Mutations in an antibody Fv against a Bacillota peptidase domain protein

The target is a peptidase S24/S26A/S26B/S26C domain-containing protein from Bacillota: MNYDYEGKENAITAEHLKNGEVCKVIGFGQSMSPILKSGQPVICEPVTEETDLKKNDIVLCKVKGKYYLHKISAIKNGVSYQISNNHGHVNGTISRNNIYGKVIEIL

The starting Fv, numbered sequentially along each of its heavy and light chains, is: VH: QVQLVQSGAEVKKPGASVKVSCKASGYDFQTRQVHWVRQAPGQGLEWMGWIFAYYGRANYAQKVQGRVTMTADTSTSTAYMDLRSLRSDDTAVYYCARLLKLLALDVWGQGTTVTVSS VL: DIVMTQTPLSLSVTPGQPASISCKSSQSLVDYLGNNKLYWYLQKPGQPPQLLIYEASKRASGVPDRFSGSGSGTDFTLKISRVEAEDVGIYYCMQGLQQRATFGQGTKVEIK

The two are predicted to dock like this:
């Protein structure tokens, strides 16, 4: 099972987060090392309009049709969020509508 | 060996503030939540909130919201709980505890007694 | 907030006999994955609490198998199959739903 891509599990989890549920998320690959290891589970809280999103928050999000468990590397004009891996590679810039969960525990 | 070592006992007057420290060792402090739990004399345990050291941000119990600030210093692996506008009913032993996973608080500090008296 | 109610509040047990503690929550503790977010702690005299049981039935590392947790939803039980002198203290249940916590009032266990 691979959560670093457009997997069914990330889409299903995003729907649970939209419904207000605290969810377990598992990502694979080295893109978030050393903070997250491949296969290391995390707990995400739902992102709502009240969630304080800041630089370095690790989020479950969708960028250009793909799901990522990556970090907010910049916030532009308070409304746009640049998403990057932990190695400086930028995935893109998205609105809050495409940020579903914020990591609150690393298992 | 995982340890949490807390600062010493404090005596305060009503209206003052207290800052309790909790120094962690033996694990990756940045990746774990630290929870704060207090226990008034002869009473049960009361959860106060947690801080996730990676973000340096906290989630507070409603009863203490607005009077408490929880912080973390990853360079010293130390969590702090600052309680303001102290009242006599804040007299308690204050514990820090590491979240292992899924709300399992597996390692606890030794406790810090805070006494608030006029 | 979720209210956690323990019964009894006090137990006096003959050594070697079983003990049973009930914990009831004001709402279901089952998360979206079907896990019961219920935890048991023991606070021995003069010590901080220590974890016994997580997620209703799973023993923490180093906890003897005479301790067992059971239950689901709103009704949970901690059982000690044979109480020993070292088991004296106050037992707390705790709910951990939605990464927030509430403790029960505690159950004091003593040896007769």
């Amino acid at each position: 099972m691979n959560y670093d891509y457009e997997g069914k599990e990330n889409a299903i989890t995003a729907e649970h987060l939209k419904n207000g549920e605290v969810c377990k998320v598992i990502g694979f690959g080295q893109s978030m090392s050393p903070i997250l290891k491949s296969g290391q589970p995390v707990i995400c809280e739902p992102v709502t309009e009240e969630t304080d999103l800041k630089k370095n928050d690790i989020v479950l999000c969708k960028v250009k049709g793909k799901y990522y468990l990556h970090k907010i590397s910049a916030i532009k004009n308070g409304v746009s969020y640049q998403i990057s891996n932990n190695h400086g590679h930028v995935n893109g810039t998205i609105s809050r509508n495409n940020i579903y969960g914020k990591v609150i525990e690393i298992l | 060996q995982v340890q949490l070592v807390q600062s010493g006992a404090e005596v305060k007057k009503p209206g003052a503030s207290v800052k309790v420290s909790c120094k962690a060792s033996g694990y990756d402090f940045q990746t774990r939540q630290v929870h704060w739990v207090r226990q008034a004399p002869g009473q049960g345990l009361e959860w106060m909130g947690w801080i996730f050291a990676y973000y340096g941000r906290a989630n507070y119990a409603q009863k203490v919201q607005g009077r408490v600030t929880m912080t973390a210093d990853t360079s010293t692996s130390t969590a702090y709980m600052d309680l303001r506008s102290l009242r006599s009913d804040d007299t308690a032993v204050y514990y820090c505890a590491r979240l292992l996973k899924l709300l399992a608080l597996d390692v606890w500090g030794q406790g810090t007694t805070v006494t608030v008296s006029s | 907030d979720i209210v956690m109610t323990q019964t009894p509040l006090s137990l006096s047990v003959t050594p070697g006999q079983p003990a049973s503690i009930s914990c009831k929550s004001s709402q279901s503790l089952v998360d979206y994955l079907g896990n019961n977010k219920l935890y048991w702690y023991l606070q021995k005299p003069g010590q901080p609490p220590q974890l016994l049981i997580y997620e209703a039935s799973k023993r923490a590392s180093g906890v003897p198998d005479r301790f067992s947790g059971s239950g689901s939803g709103t009704d949970f039980t901690l059982k000690i199959s044979r109480v020993e002198a070292e088991d004296v203290g106050i037992y707390y249940c705790m709910q951990g739903l939605q990464q927030r916590a509430t403790f029960g009032q505690g159950t004091k266990v003593e040896i007769k």

Every structure and outcome here comes from a computed prediction, and none is a laboratory measurement.

1. What happens with tryptophan in place of heavy Arg57, which forms a salt bridge with target Asp57 and sits near target Lys54 and Lys102? Predicted binding is far weaker, and the variant cannot be placed reliably on the target. Losing the salt bridge and adding a bulky ring probably outweigh any relief from repulsion by the lysines.

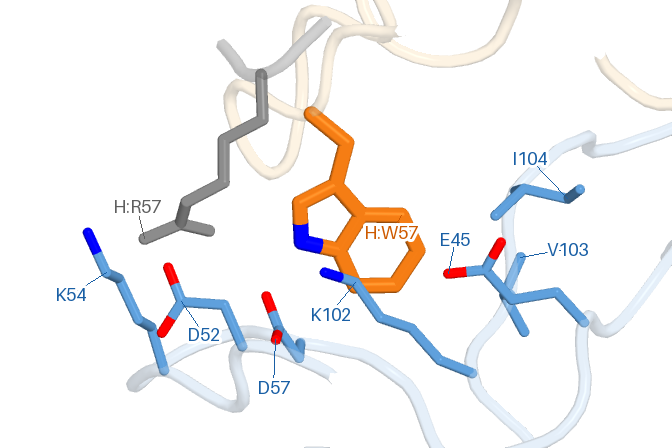
Tryptophan (orange) in place of heavy Arg57 (gray) is overlaid on the parent's pose, with target Lys54, Asp57 and Lys102 in blue. Dashes in these pictures mark polar contacts in a single prediction; the text goes by what most predictions agree on, which may be fewer bonds.

2. How does phenylalanine fare in place of light Gln99, which rests on target Ile104 and hydrogen bonds to target Glu105? It scores below the parent sequence. Its pose is uncertain, but a phenyl ring cannot make glutamine's hydrogen bond, which may explain the drop.

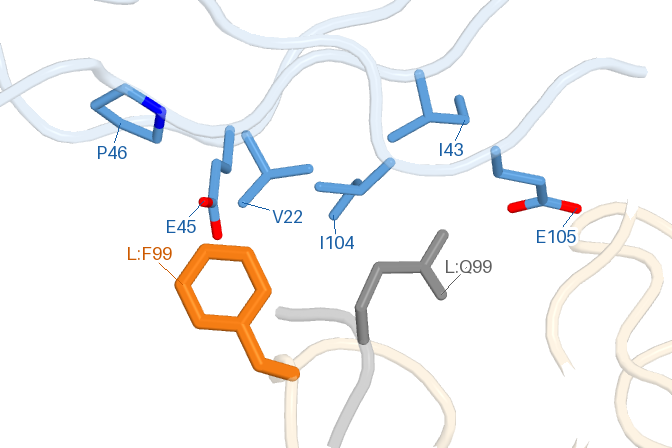
Phenylalanine in place of light Gln99 is overlaid on the parent's pose near target Glu45, Ile104 and Glu105.

3. What about methionine in place of light Leu33, which lies against target Lys24? This variant is predicted to bind worse. No dependable pose emerges, so the contacts cannot explain the cost of this conservative mutation.

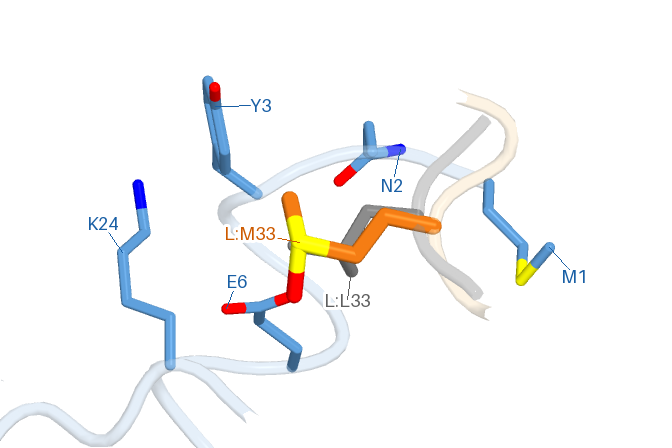
Methionine in place of light Leu33 appears with target Tyr3, Glu6 and Lys24.

4. Light Gln98 only grazes target Gly20 and Val22, so what does arginine do in its place? The predicted effect is positive, and the variant becomes the parent sequence. Arginine settles against target Val22, while heavy Phe52 gains contact with target Val103. The benefit may come from a closer fit across the interface.

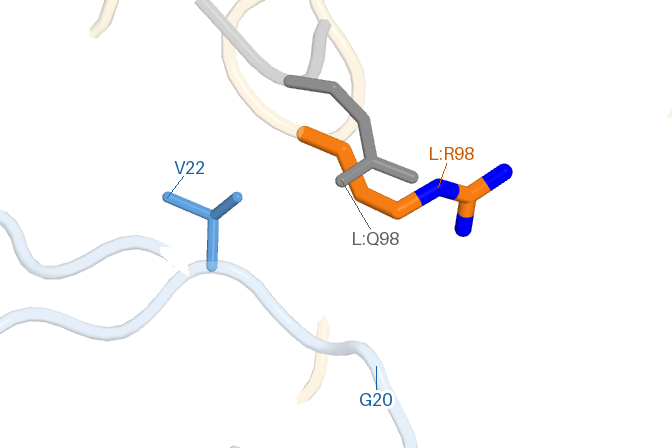
Arginine in place of light Gln98 is shown beside target Gly20 and Val22.

5. What follows from serine in place of heavy Leu99, a CDR-H3 residue in faint contact with target Glu105? Predicted binding is stronger, and the mutation is kept. Serine hydrogen bonds to that glutamate, whose carboxylate probably suits a small hydroxyl better than a hydrocarbon. Heavy Arg32 gains contacts with target Ile106 and Leu107, and the heavy Leu102 backbone bonds to target Glu105. Meanwhile, light Arg98 leaves target Val22, and light Gln99 loses its bond to target Glu105.

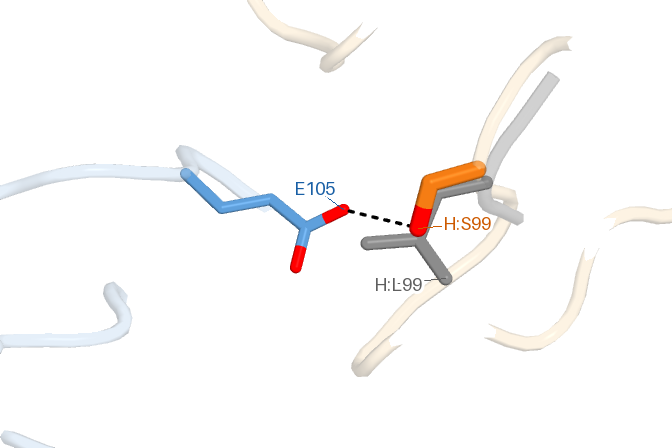
Serine in place of heavy Leu99 is drawn with target Glu105.

6. Heavy Thr31 touches target Ile106 and pairs with it backbone to backbone, while heavy Lys101 leans on target Leu107. What comes of methionine in place of Thr31 together with aspartate in place of Lys101? The pair scores above the parent sequence, and both carry forward. Methionine keeps threonine's contacts, aspartate forms a salt bridge with target Lys24, and heavy Arg32 and Gln33 gain contacts with target Glu105. The new charge pair is a plausible reason, though neither mutation is tested alone.

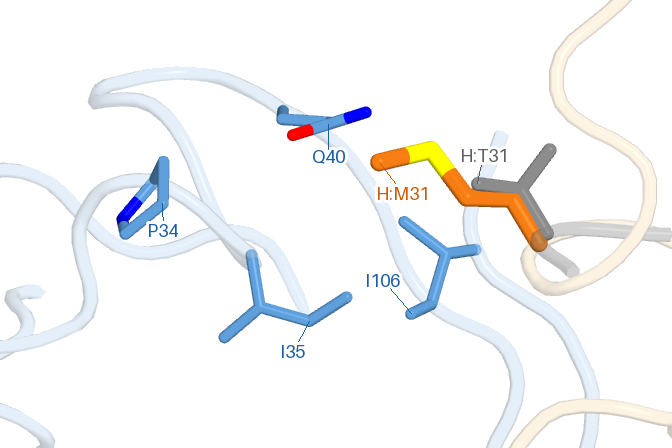
Methionine in place of heavy Thr31 appears among target Pro34, Ile35, Gln40 and Ile106.

7. How does asparagine do in place of heavy Tyr55, which lies on target Asp57 and Lys102 and bonds to the backbone of target Val103? It is superior by the score and joins the parent sequence. Asparagine hydrogen bonds to target Asp57, and neighboring heavy Tyr54 gains a bond to the backbone of target Asn56. A compact amide seems to suit this polar patch better than a large ring.

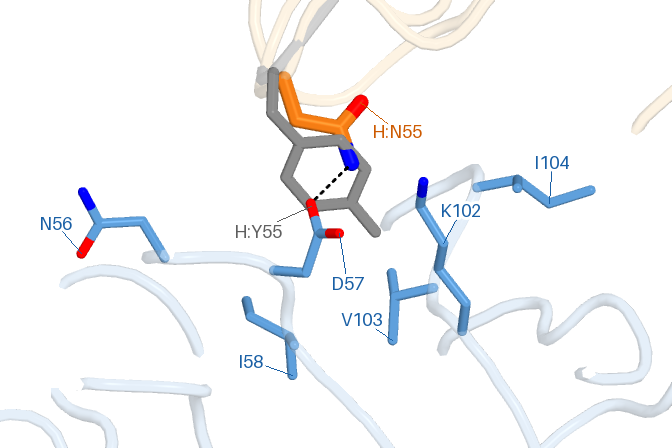
Asparagine in place of heavy Tyr55 is shown with target Asn56, Asp57, Lys102 and Val103.

8. Light Gln99 now touches target Val22 and Ile104 and hydrogen bonds to target Glu45, so what does arginine do in its place? The predicted effect is negative, and glutamine stays. Of those contacts, arginine keeps only Ile104. Heavy Arg57 also trades its current salt bridge with target Glu45 for one with target Asp52, near the like charge of target Lys54. As with phenylalanine, losing glutamine's hydrogen bond may be the cost.

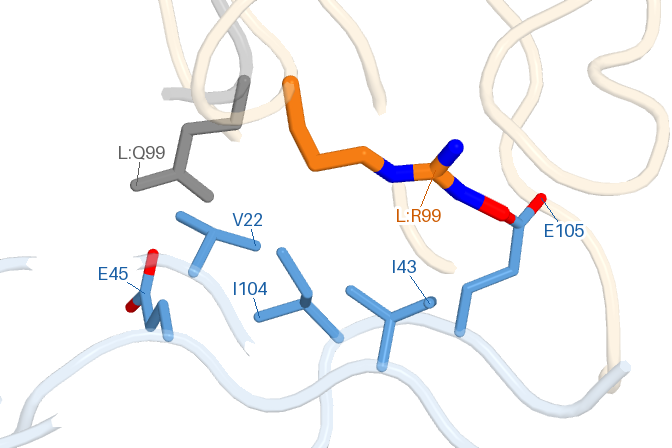
Arginine in place of light Gln99 is drawn near target Val22, Glu45 and Ile104.

9. What is the effect of lysine in place of heavy Leu102, whose backbone bonds to target Glu105? The variant is inferior by the score. Lysine lies against target Ile43, but the backbone bond is gone. A charged side chain is probably a poor match for this nonpolar spot.

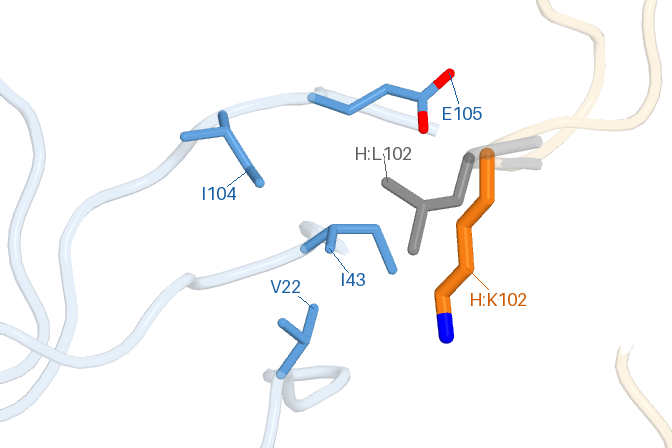
Lysine in place of heavy Leu102 appears with target Ile43, Ile104 and Glu105.

10. Heavy Met31 sits on target Ile106, while heavy Tyr54 touches target Ile35, Asn56 and Ile58 and bonds to the Asn56 backbone. What happens with valine in place of Met31 and phenylalanine in place of Tyr54? Predicted binding is weaker, so neither is kept. Valine preserves methionine's contacts, phenylalanine exchanges target Asn56 for target Ile106, and heavy Asn55 gains a bond to the backbone of target Val103. The missing tyrosine hydroxyl is a reasonable suspect, but the two effects cannot be separated.

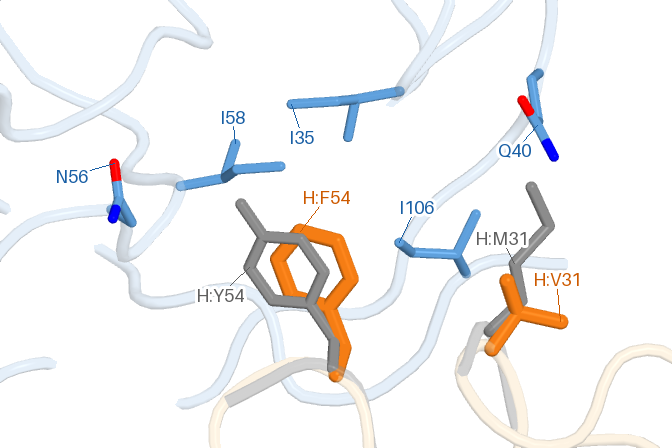
Valine in place of heavy Met31 and phenylalanine in place of heavy Tyr54 are shown with target Ile35, Asn56, Ile58 and Ile106.

11. What about proline in place of light Arg98, which by now forms a salt bridge with target Glu21? Predicted binding is about the same, and the parent sequence keeps arginine. Proline gives up the bridge and rests on target Val22, suggesting that positive charge is dispensable here.

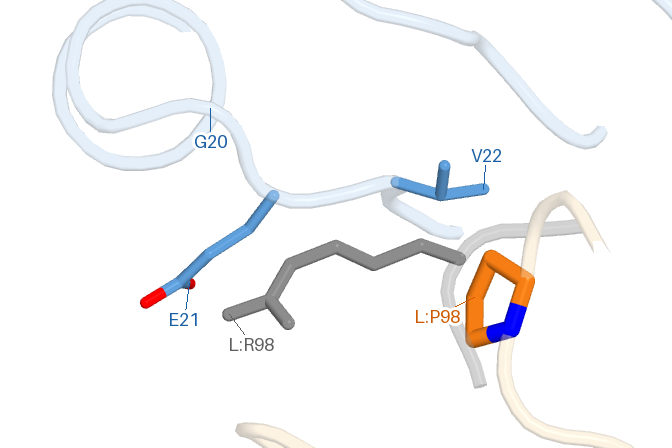
Proline in place of light Arg98 is drawn beside target Gly20, Glu21 and Val22.

12. How does glycine fare in place of both heavy Met31 and heavy Arg32, which touch target Ile106 and Leu107 respectively? The variant scores about level with the parent sequence, which stays unchanged. Heavy Gly31 retains the backbone pairing with target Ile106, while heavy Gly32 makes no lasting contact. This stretch may rely more on its main chain than on its side chains.

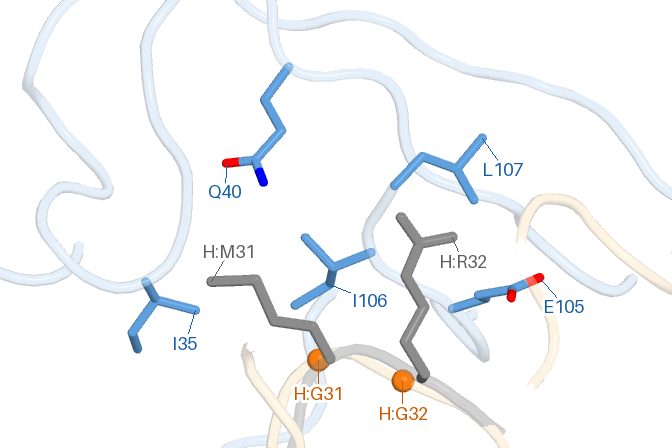
Glycines in place of heavy Met31 and Arg32 appear with target Glu105, Ile106 and Leu107.

13. Heavy Gln33 bonds to the backbone of target Ile104 and touches target Glu105, so what does tyrosine do in its place? The variant is predicted to bind far worse and has no reliable pose. The rigid ring is probably too large for a position so close to the target's strand.

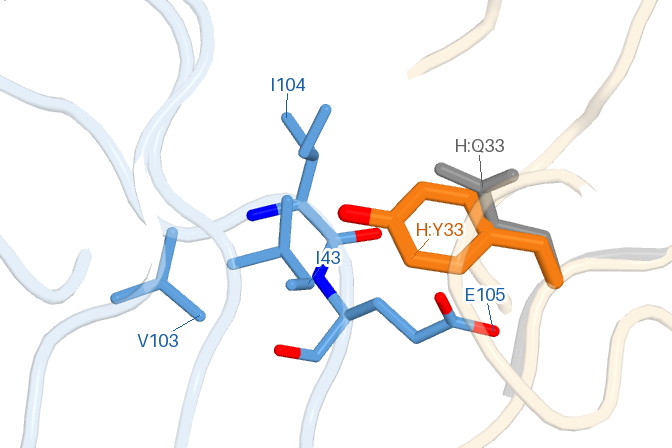
Tyrosine in place of heavy Gln33 is overlaid on the parent's pose near target Val103, Ile104 and Glu105.

14. What does asparagine do in place of the same heavy Gln33, against target Ile104 and Glu105? It is predicted to bind better and is carried forward. Asparagine keeps both contacts and adds a bond from its own backbone to target Glu105. Heavy Arg32 gains contacts with target Glu105 and Ile106, and heavy Leu102 reaches target Ile104. The shorter amide may let the loops sit closer while preserving the hydrogen bonding.

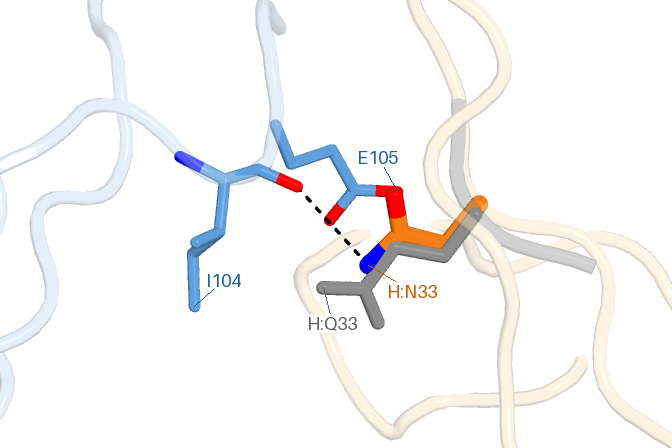
Asparagine in place of heavy Gln33 is shown with target Ile104 and Glu105.

15. Heavy Ser99 hydrogen bonds to target Glu105, and heavy Asp101 pairs with target Lys24. What comes of tyrosine in place of Ser99 and glutamate in place of Asp101? The predicted effect is strongly negative, with no trustworthy pose. Crowding by tyrosine seems likely, since glutamate retains the charge, but either mutation could contribute.

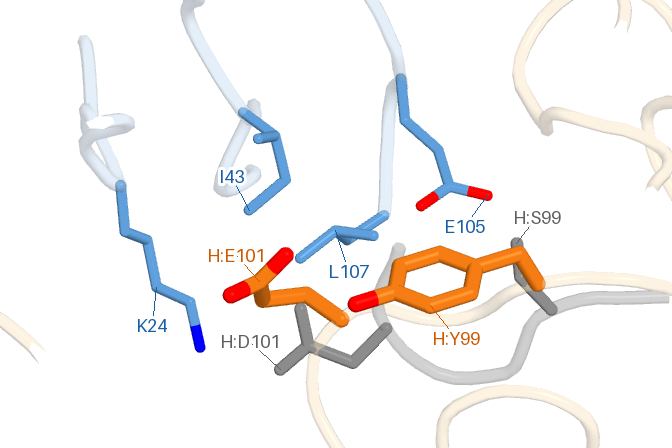
Tyrosine in place of heavy Ser99 and glutamate in place of heavy Asp101 are overlaid on the parent's pose near target Lys24 and Glu105.

16. What happens with lysine in place of light Tyr32, which lies against target His16, Glu21 and Cys23 and bonds to the backbone of target Lys24? It scores far below the parent sequence. Lysine keeps only the Glu21 contact and bonds instead to the backbone of target Asn19. Heavy Leu102 also loses target Ile104, and light Gln99 loses its bond to target Glu45. Tyrosine's ring and hydroxyl probably anchor this side of the interface.

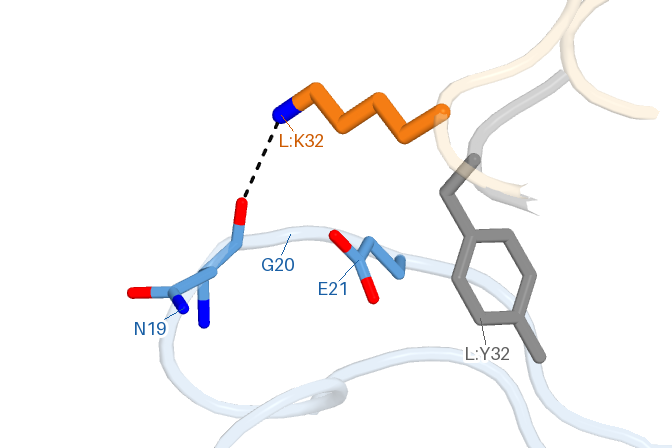
Lysine in place of light Tyr32 appears near target Asn19, Gly20 and Glu21, with the parent overlaid on the variant's pose.

The best design overall is variant 14, predicted to bind far better than the start. It carries heavy Met31, Asn33, Asn55, Ser99 and Asp101, plus light Arg98: VH: QVQLVQSGAEVKKPGASVKVSCKASGYDFQMRNVHWVRQAPGQGLEWMGWIFAYNGRANYAQKVQGRVTMTADTSTSTAYMDLRSLRSDDTAVYYCARSLDLLALDVWGQGTTVTVSS VL: DIVMTQTPLSLSVTPGQPASISCKSSQSLVDYLGNNKLYWYLQKPGQPPQLLIYEASKRASGVPDRFSGSGSGTDFTLKISRVEAEDVGIYYCMQGLRQRATFGQGTKVEIK

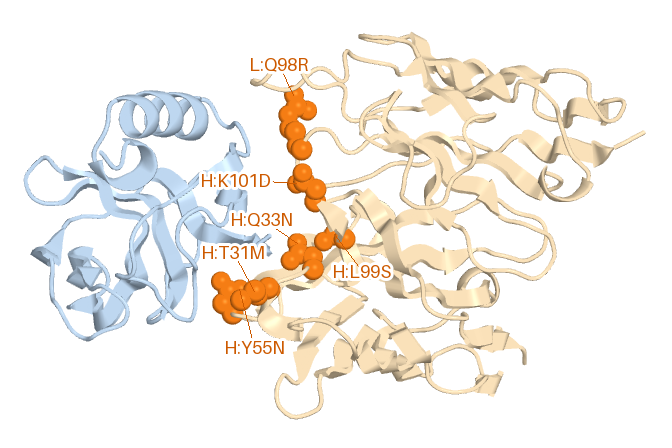
The final complex shows the target in pale blue and the binder in pale orange, with side chains that differ from the start as orange spheres.

The predictions favor a binder that grips the target's strand from Val103 to Ile106. Small polar residues suit the positions close to it, with asparagine at heavy 33 bonding to the target backbone and serine at heavy 99 to target Glu105. Heavy 31 supplies backbone pairing, and the nonpolar heavy Trp50, Phe52 and Leu102 cover target Ile104.

Around that core, the predictions favor tyrosine at light 32, leucine at light 33, a hydrogen-bonding glutamine at light 99, asparagine at heavy 55 and arginine at heavy 57 within reach of a target carboxylate. Aspartate at heavy 101 facing target Lys24, and tyrosine at heavy 54 facing target Asn56, also look useful, though their support comes from paired mutations. The side chains at heavy 31, heavy 32 and light 98 appear more forgiving. The predictions argue against bulky rings at heavy 33, heavy 57, light 99 and probably heavy 99, and against lysine at heavy 102 or light 32 and arginine at light 99.